# Side-chain requirements at a nanobody interface with a CdiI domain

A surface that mixes aromatic and charged residues with exposed backbone sets a binder a compound problem: it must cover the nonpolar groups while finding partners for the polar groups it removes from water. The target here, a CdiI immunity protein domain-containing protein from Phyllobacterium, presents such a surface to a 118-residue nanobody (VHH). Nothing has been tested at the bench, and all structures and effects on binding are computed.

Target sequence: MKIPPEFPELCVWFDPQILAVSPEVEDEFDFALKHVTPQQQQVIKHFILDVLENVHDSKELNRIWQGANSNTRFDSDDGIRMYLEEIVRRID

Starting nanobody: ELQLVESGGGLVQAGGSLTVSCAASGFTSGKYIDHWSRQAPGKERELVAWINSNGLLSYADTVKGRFTISRDNAKNTLYLQMNSLKPEDTAMYYCARTELNKGSTVYWGQGTQVTVSG

Backbone model:
Amino acid sequence: MKIPPEFPELCVWFDPQILAVSPEVEDEFDFALKHVTPQQQQVIKHFILDVLENVHDSKELNRIWQGANSNTRFDSDDGIRMYLEEIVRRID
Amino acid sequence: ELQLVESGGGLVQAGGSLTVSCAASGFTSGKYIDHWSRQAPGKERELVAWINSNGLLSYADTVKGRFTISRDNAKNTLYLQMNSLKPEDTAMYYCARTELNKGSTVYWGQGTQVTVSG
Repeated sequence: MKIPPEFPELCVWFDPQILAVSPEVEDEFDFALKHVTPQQQQVIKHFILDVLENVHDSKELNRIWQGANSNTRFDSDDGIRMYLEEIVRRID
Repeated sequence: ELQLVESGGGLVQAGGSLTVSCAASGFTSGKYIDHWSRQAPGKERELVAWINSNGLLSYADTVKGRFTISRDNAKNTLYLQMNSLKPEDTAMYYCARTELNKGSTVYWGQGTQVTVSG
């Protein structure tokens, strides 16, 4: 599955290193989403909905996340899916 | 009231393994980031591993591939598994939690000493 460039531009901000030292941040999803425009958010939403519908293999989900944020990983496959779902929920 | 207590430090030979633990009490639900840091004599404190409340992990480059952070939510305990230890890993290891829903307040433990002999 081809990863649009907007997806990494969002996902690099989901980094606990950054959030742990950012005293103004109360919500990691709000923090990440403010770095992309509403137009970019629509590209991201469309991509994520496609992933959630068509990608069921945990190896491929991990590859998609790693392609967008190589500095982080999840301790479970449920974590990736939950993040993707929450991102979509927050995008109008 | 959140309290963090580290344990499991000790003396280990280079190339060996050690796990340190951080027991947490008074945790509230919400958004947080747990992390481990270390401080060697004469050096500044260095953050080495992070895990947020949803299981997203990150590591400093100096420990990638050797250290594993994890959390057991049933026991309210944070772990750092340290493998392939080097004398340079000798430090006081601290756990901490940043609570994002409280204006990014950071709570620190008292530390546990890890000494790696060459």

Numbering is sequential along each chain and follows no antibody scheme. In the starting model, CDR2 runs alongside the target loop from Asn71 to Asp75, CDR1 meets the helix carrying target Pro16, Leu19 and Ala20, and CDR3 reaches target Pro23. Each round is compared with the parent sequence, the best design up to that point, and substitutions carry forward only where stated.

## The CDR2 strand and the CDR3 margin

Round 1 tests Leu57Trp in CDR2. The leucine lies against target Arg73 and Asp75, and its backbone hydrogen-bonds to that of Arg73. The modelled interaction gets much weaker. The variant cannot be placed reliably on the target, perhaps because an indole is too bulky where the two backbones pair.

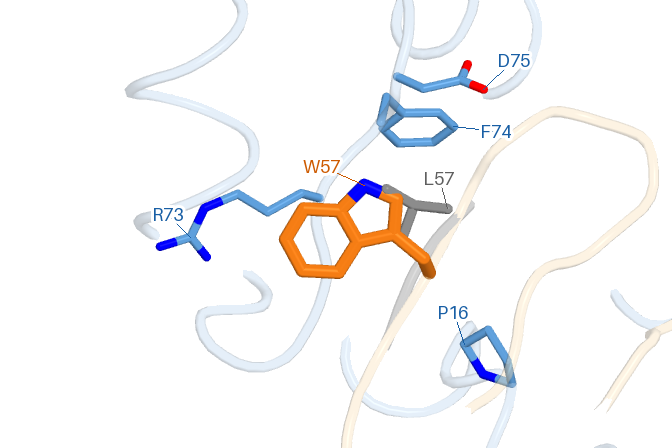
Leu57Trp, with the old side chain in gray, the new one in orange, and target Pro16, Arg73, Phe74 and Asp75 in blue. These views use one predicted model apiece and draw its polar contacts as dashes; the description keeps to bonds found in a majority of the models.

Round 2 makes Leu100Met in CDR3, where the leucine only grazes target Leu19, Val25 and Glu26. Predicted affinity is essentially unchanged. Methionine settles against Leu19, but this peripheral contact appears to add little.

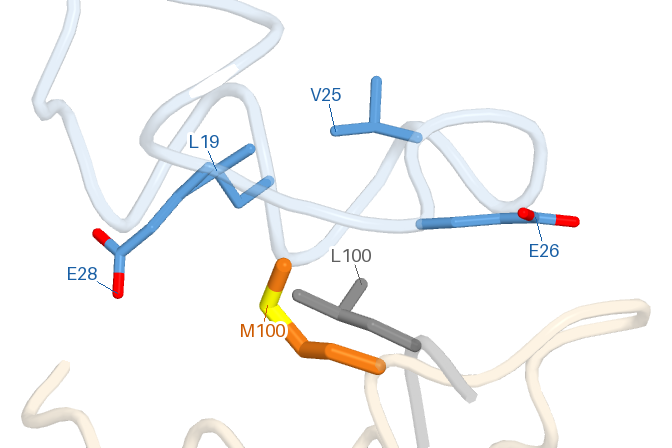
Leu100Met beside target Leu19, Val25, Glu26 and Glu28.

In round 3, Leu56Tyr replaces a CDR2 side chain nestled among target Phe14, Pro16, Trp65, Thr72 and Phe74. The predicted effect is negative. No dependable binding geometry emerges, though a rigid ring tipped with a hydroxyl plausibly fits this largely nonpolar pocket less well than leucine.

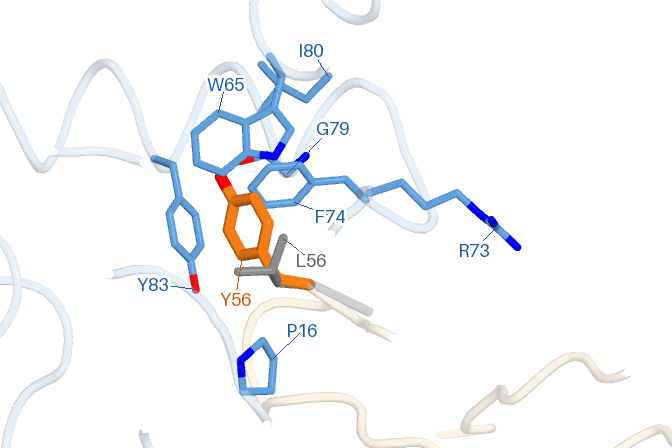
Leu56Tyr laid onto the parent's pose, among target residues including Pro16, Trp65, Phe74 and Tyr83.

Round 4 applies Leu57Ile to the leucine resting on target Arg73 and Asp75. The variant comes out ahead in the prediction and becomes the parent sequence. Isoleucine keeps the backbone hydrogen bond and packing with Arg73, although it no longer rests on Asp75 in this model. Beta-branched residues favor extended backbones, so it may steady the strand for pairing.

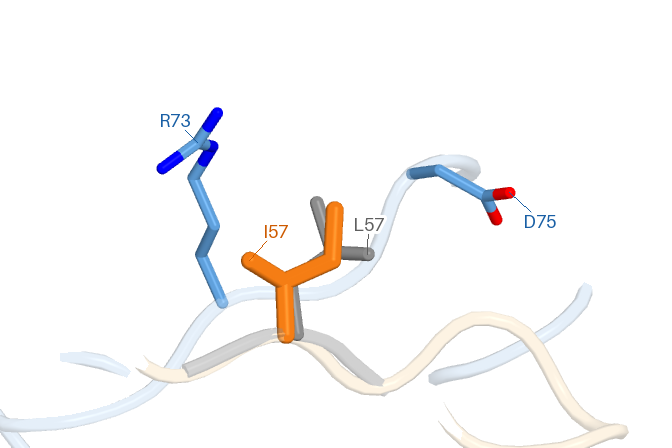
Leu57Ile next to target Arg73 and Asp75.

## The aromatic pocket and its rim

Leu56Met, in round 5, alters the leucine in the target pocket lined by Phe14, Trp65 and Phe74. The predicted effect is neutral. Methionine retains the leucine's contacts and reaches target Tyr83, to which binder Asn54 also gains a hydrogen bond. The cost of ordering a more flexible chain may offset these additions.

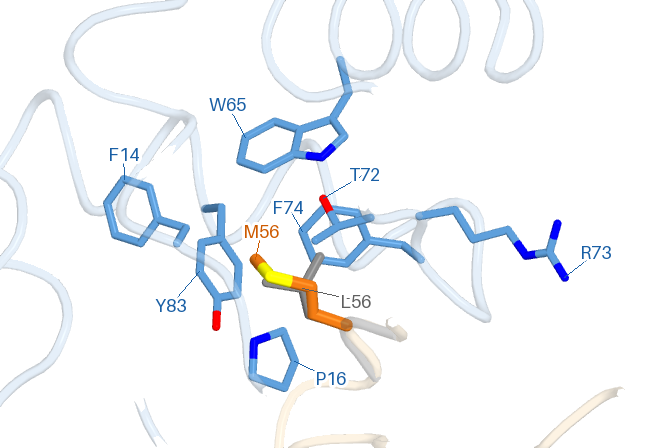
Leu56Met among target Phe14, Pro16, Trp65, Phe74 and Tyr83.

Round 6 introduces Asn52Met at a CDR2 residue that hydrogen-bonds to target Tyr83. This substitution is predicted to destabilize the complex. Methionine finds no lasting partner and the nanobody shifts, separating its Asn54 from target Met82, its Ser58 from Asp15 and its Ser104 from Pro23. The small polar amide probably helps hold the binder in register.

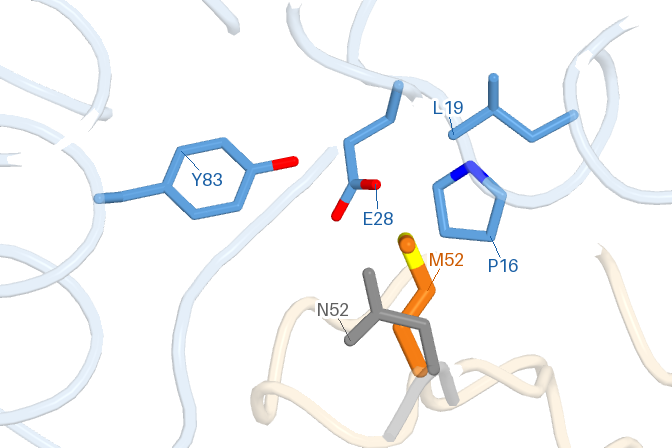
Asn52Met near target Pro16, Leu19, Glu28 and Tyr83.

Round 7 combines Ile51Thr/Leu56Met, changing a CDR2 isoleucine that brushes target Asp75 along with the pocket leucine. Predicted affinity is lower. Met56 sits as it does in round 5, while Thr51 has no persistent contact with the target. Since Leu56Met alone is neutral, the threonine is the likelier cause.

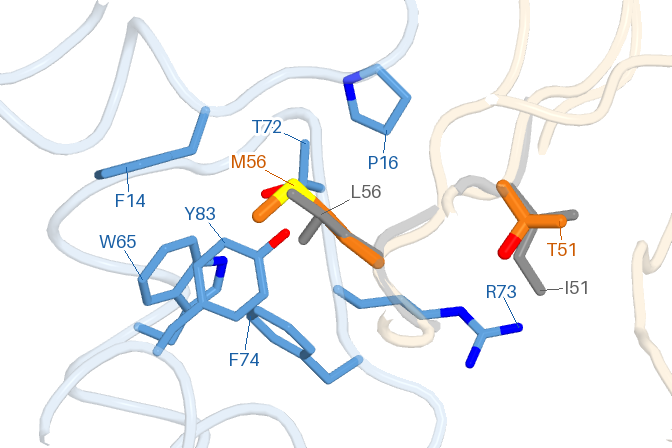
Ile51Thr/Leu56Met, shown with target Phe14, Pro16, Trp65, Phe74 and Tyr83.

## Along target Arg73 and Asp75

Round 8 examines Tyr59Glu, at a CDR2 tyrosine in marginal contact with target Gln17 and Asn71. The modelled interaction gets stronger, and Glu59 joins Ile57 in the parent sequence. The glutamate forms a salt bridge with target Arg73, which probably explains the gain. Elsewhere, binder Ile51 closes on target Asp75, and Leu56 draws away from target Trp65.

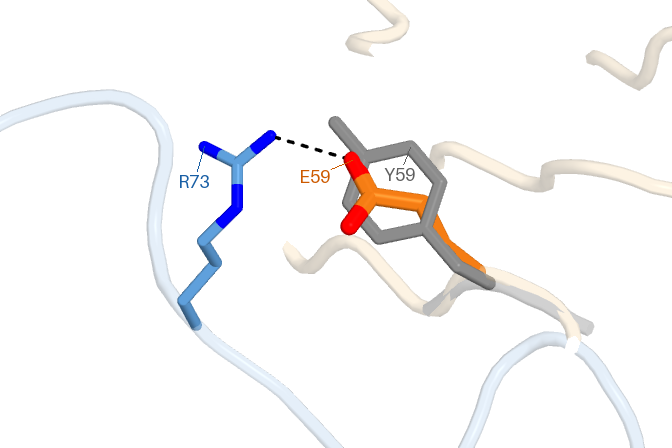
Tyr59Glu with target Arg73.

Round 9 makes Ile51Asn, with the isoleucine now lying against target Asp75. This variant comes out behind in the prediction. Like threonine, asparagine fails to engage the target. Both results suggest a need for a nonpolar side chain here, possibly to support CDR2 from within the nanobody.

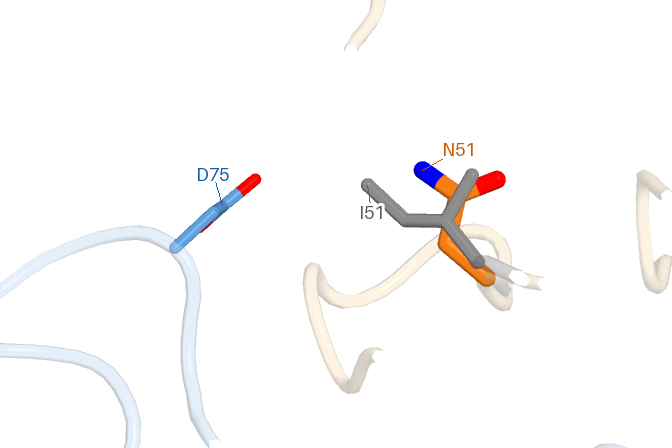
Ile51Asn with target Asp75.

In round 10, Gly55Gln adds a side chain to the CDR2 residue whose backbone hydrogen-bonds to that of target Asp75. The predicted effect is strongly negative. The hydrogen bond survives, and the loss of packing between binder Ile51 and Asp75 hardly explains so large a penalty. The turn may require backbone angles that glycine adopts most easily.

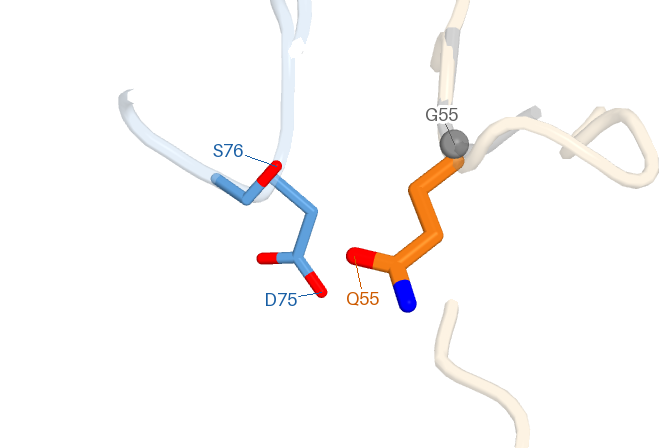
Gly55Gln beside target Asp75 and Ser76.

## Around target Asp15, Gln17 and Tyr83

Round 11 pairs Ser58Arg/Asn101Gly. The CDR2 serine hydrogen-bonds to target Asp15, Gln17 and the backbone of Asn71, while the CDR3 asparagine skims target Val25 and Glu26. The pair is predicted to stabilize the complex, and both substitutions are carried forward. Arg58 makes a salt bridge with Asp15, hydrogen-bonds to Gln17 and lies along Gln17 and Asn71, whereas Gly101 stays peripheral. Binder Lys31 gains a salt bridge to target Glu28, Leu56 and Leu100 meet target Trp65 and Leu19 respectively, and Ile51 leaves Asp75. Charge pairing is a plausible explanation, but neither substitution is tested alone.

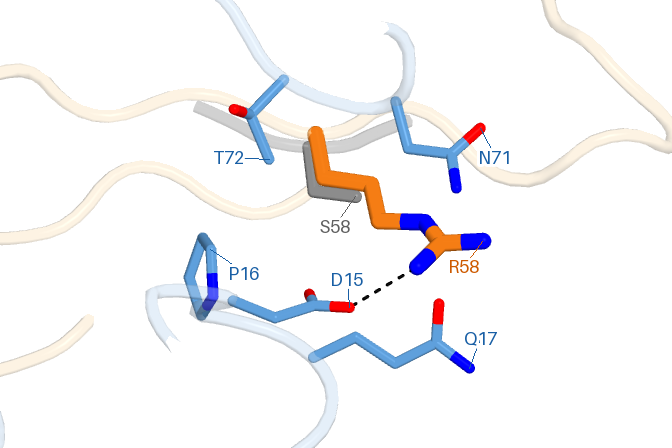
Ser58Arg among target Asp15, Pro16, Gln17, Asn71 and Thr72.

Round 12 places Leu56Trp in the pocket, where leucine now touches target Phe14, Pro16, Trp65, Thr72, Phe74 and Tyr83. Predicted affinity is far lower. Tryptophan hydrogen-bonds to Thr72 and reaches target Asp15 but loses Trp65. Binder Arg58 also parts from target Gln17, and Ile33 from Pro16, suggesting that the large ring displaces neighboring contacts.

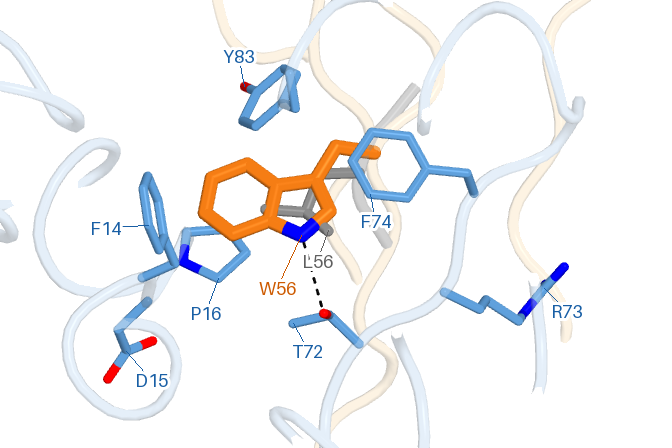
Leu56Trp among target Phe14, Asp15, Pro16, Thr72, Phe74 and Tyr83.

Asn54Phe, in round 13, changes a CDR2 residue that leans on target Met82 and Tyr83. The variant comes out about level in the prediction. Its ring additionally reaches target Phe29 and Glu86, but binder Lys31 loses its salt bridge to Glu28 and Leu100 its contact with Leu19. These gains and losses may cancel.

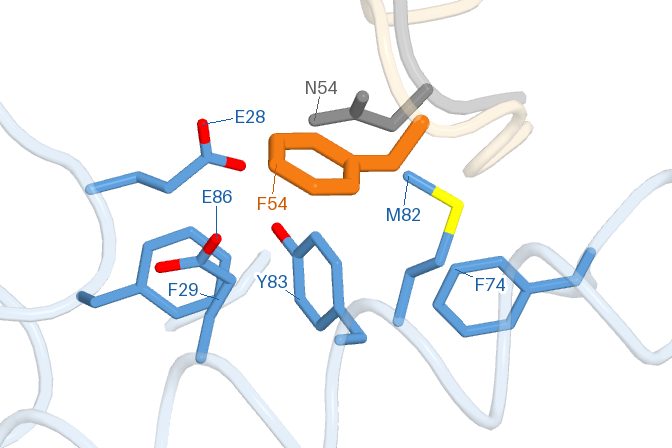
Asn54Phe near target Glu28, Phe29, Met82, Tyr83 and Glu86.

Round 14 tests Arg58Phe at the arginine that engages target Asp15, Gln17 and Asn71. The substitution is predicted to destabilize the complex severely. Phenylalanine touches only target Pro16, while binder Ile33 loses Pro16 and Ala20, and binder Trp50 loses Gln17. A nonpolar ring apparently cannot replace the charge and hydrogen bonding that suit this polar patch.

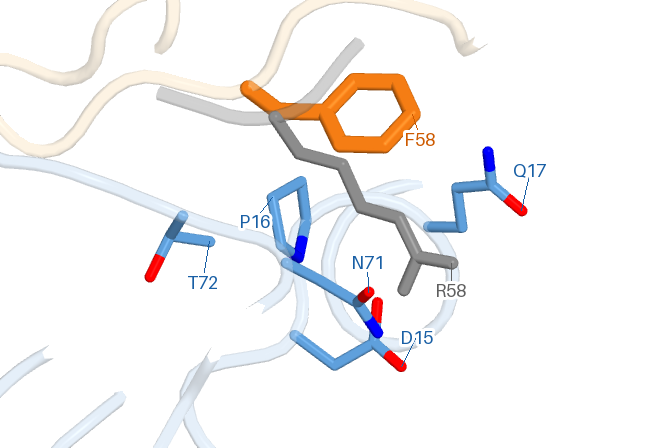
Arg58Phe with target Asp15, Pro16, Gln17 and Asn71.

In round 15, Arg58Gly/Gly103Ala changes the same arginine and a CDR3 glycine at the fringe of target Pro23. The modelled interaction becomes far weaker. Gly58 retains only a faint contact with target Asn71, and Ala103 remains marginal. Binder Leu47 now meets target Gln17 and Thr98 hydrogen-bonds to the backbone of target Ala20. The missing Asp15 salt bridge probably outweighs these gains, although the alanine may contribute.

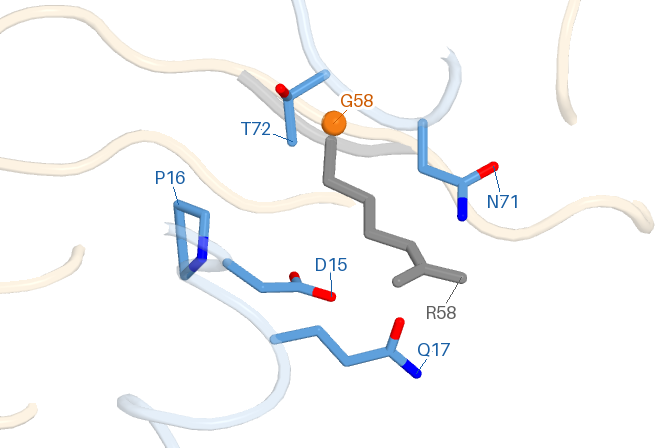
Arg58Gly with target Asp15, Gln17, Asn71 and Thr72.

Round 16 applies Arg58Trp/Gly103Phe to those same positions, facing target Asp15 and Pro23 respectively. The variant falls far behind in the prediction. Trp58 covers target Pro16, Gln17 and Asn71 without pairing with Asp15, and Phe103 finds no stable contact. Binder Lys31, Ile33 and Leu100 also lose interactions. The result fits a preference for arginine at 58, though the two substitutions cannot be separated.

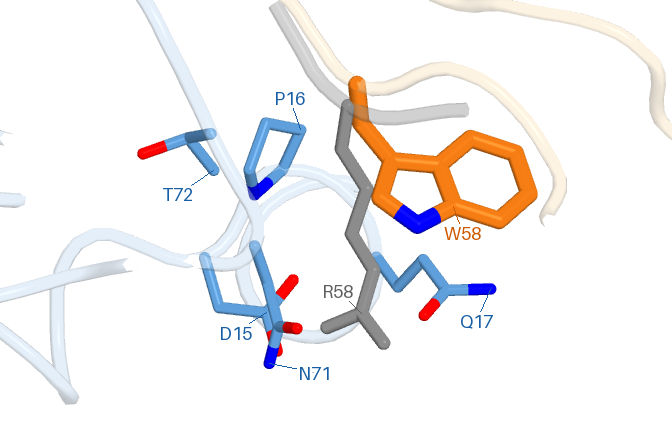
Arg58Trp with target Asp15, Pro16, Gln17 and Asn71.

## Target Pro16 and the adjoining pocket

Round 17 makes Trp50Leu, at a CDR2 residue lying over target Pro16 and Gln17. Predicted affinity stays about the same. Leucine covers both residues, so the full indole seems unnecessary for this contact.

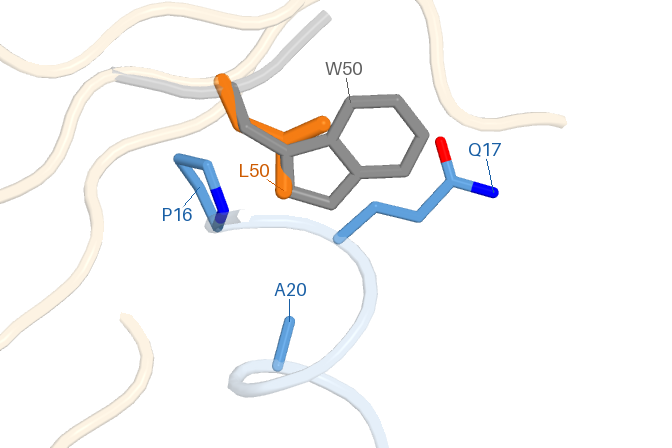
Trp50Leu near target Pro16, Gln17 and Ala20.

Round 18 combines Gly55Glu/Leu56Thr, altering the glycine paired with target Asp75 and the adjacent pocket leucine. The predicted effect is sharply negative. With no trustworthy model of the complex, contacts cannot explain it. Glutamate might strain the turn or repel Asp75, and threonine might underfill the pocket.

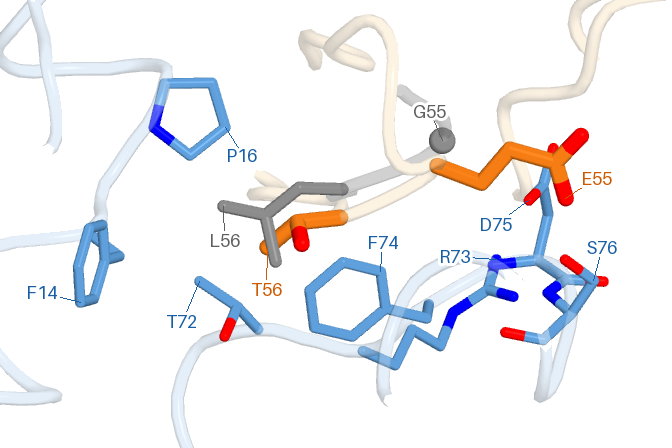
Gly55Glu/Leu56Thr laid onto the parent's pose, with target Phe14, Pro16, Phe74 and Asp75.

In round 19, Leu56Tyr/Thr98Val changes the pocket leucine and a CDR3 threonine that scarcely reaches target Ala20. Predicted affinity is much lower. Tyr56 hydrogen-bonds to target Trp65 and Thr72 and touches Arg73, but loses Tyr83. Val98 stays marginal, and binder Leu100 leaves target Leu19. Round 3 suggests that tyrosine bears part of the cost, without excluding a role for valine.

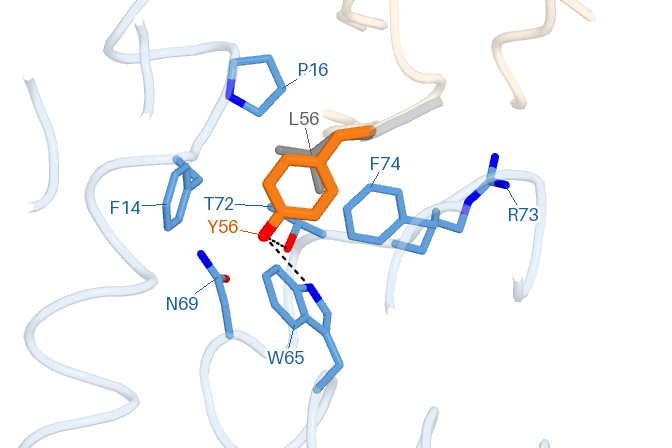
Leu56Tyr among target Phe14, Pro16, Trp65, Thr72 and Phe74.

## The assembled interface

The best design is the parent sequence established in round 11. It carries Leu57Ile/Ser58Arg/Tyr59Glu/Asn101Gly, its interface is modelled with confidence, and its predicted affinity is far higher than that of the starting nanobody.

Final sequence: ELQLVESGGGLVQAGGSLTVSCAASGFTSGKYIDHWSRQAPGKERELVAWINSNGLIREADTVKGRFTISRDNAKNTLYLQMNSLKPEDTAMYYCARTELGKGSTVYWGQGTQVTVSG

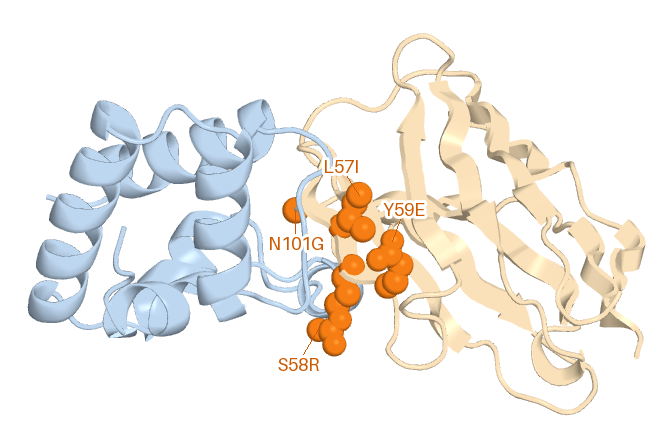
The final complex, with the target in pale blue, the binder in pale orange, and side chains that differ from the start as orange spheres.

The predictions favor an interface carried by binder positions 55 to 59. Glycine at 55 and isoleucine at 57 pair with the target backbone at Asp75 and Arg73. Between them, position 56 calls for a medium-sized nonpolar side chain, leucine or methionine, in the aromatic pocket. Arginine at 58 and glutamate at 59 complement the charges of target Asp15 and Arg73. In support, the models prefer nonpolar isoleucine at binder position 51 and a hydrogen-bonding asparagine at 52, while tolerating leucine at 50, phenylalanine at 54 and methionine at 100.

The predictions disfavor aromatic rings at binder positions 56 to 58, replacement of Gly55, polar residues at 51 and methionine at 52. Added bulk brings no predicted gain merely by touching more of this target, which in these models responds best to paired backbones, matched charges and a pocket residue of suitable size.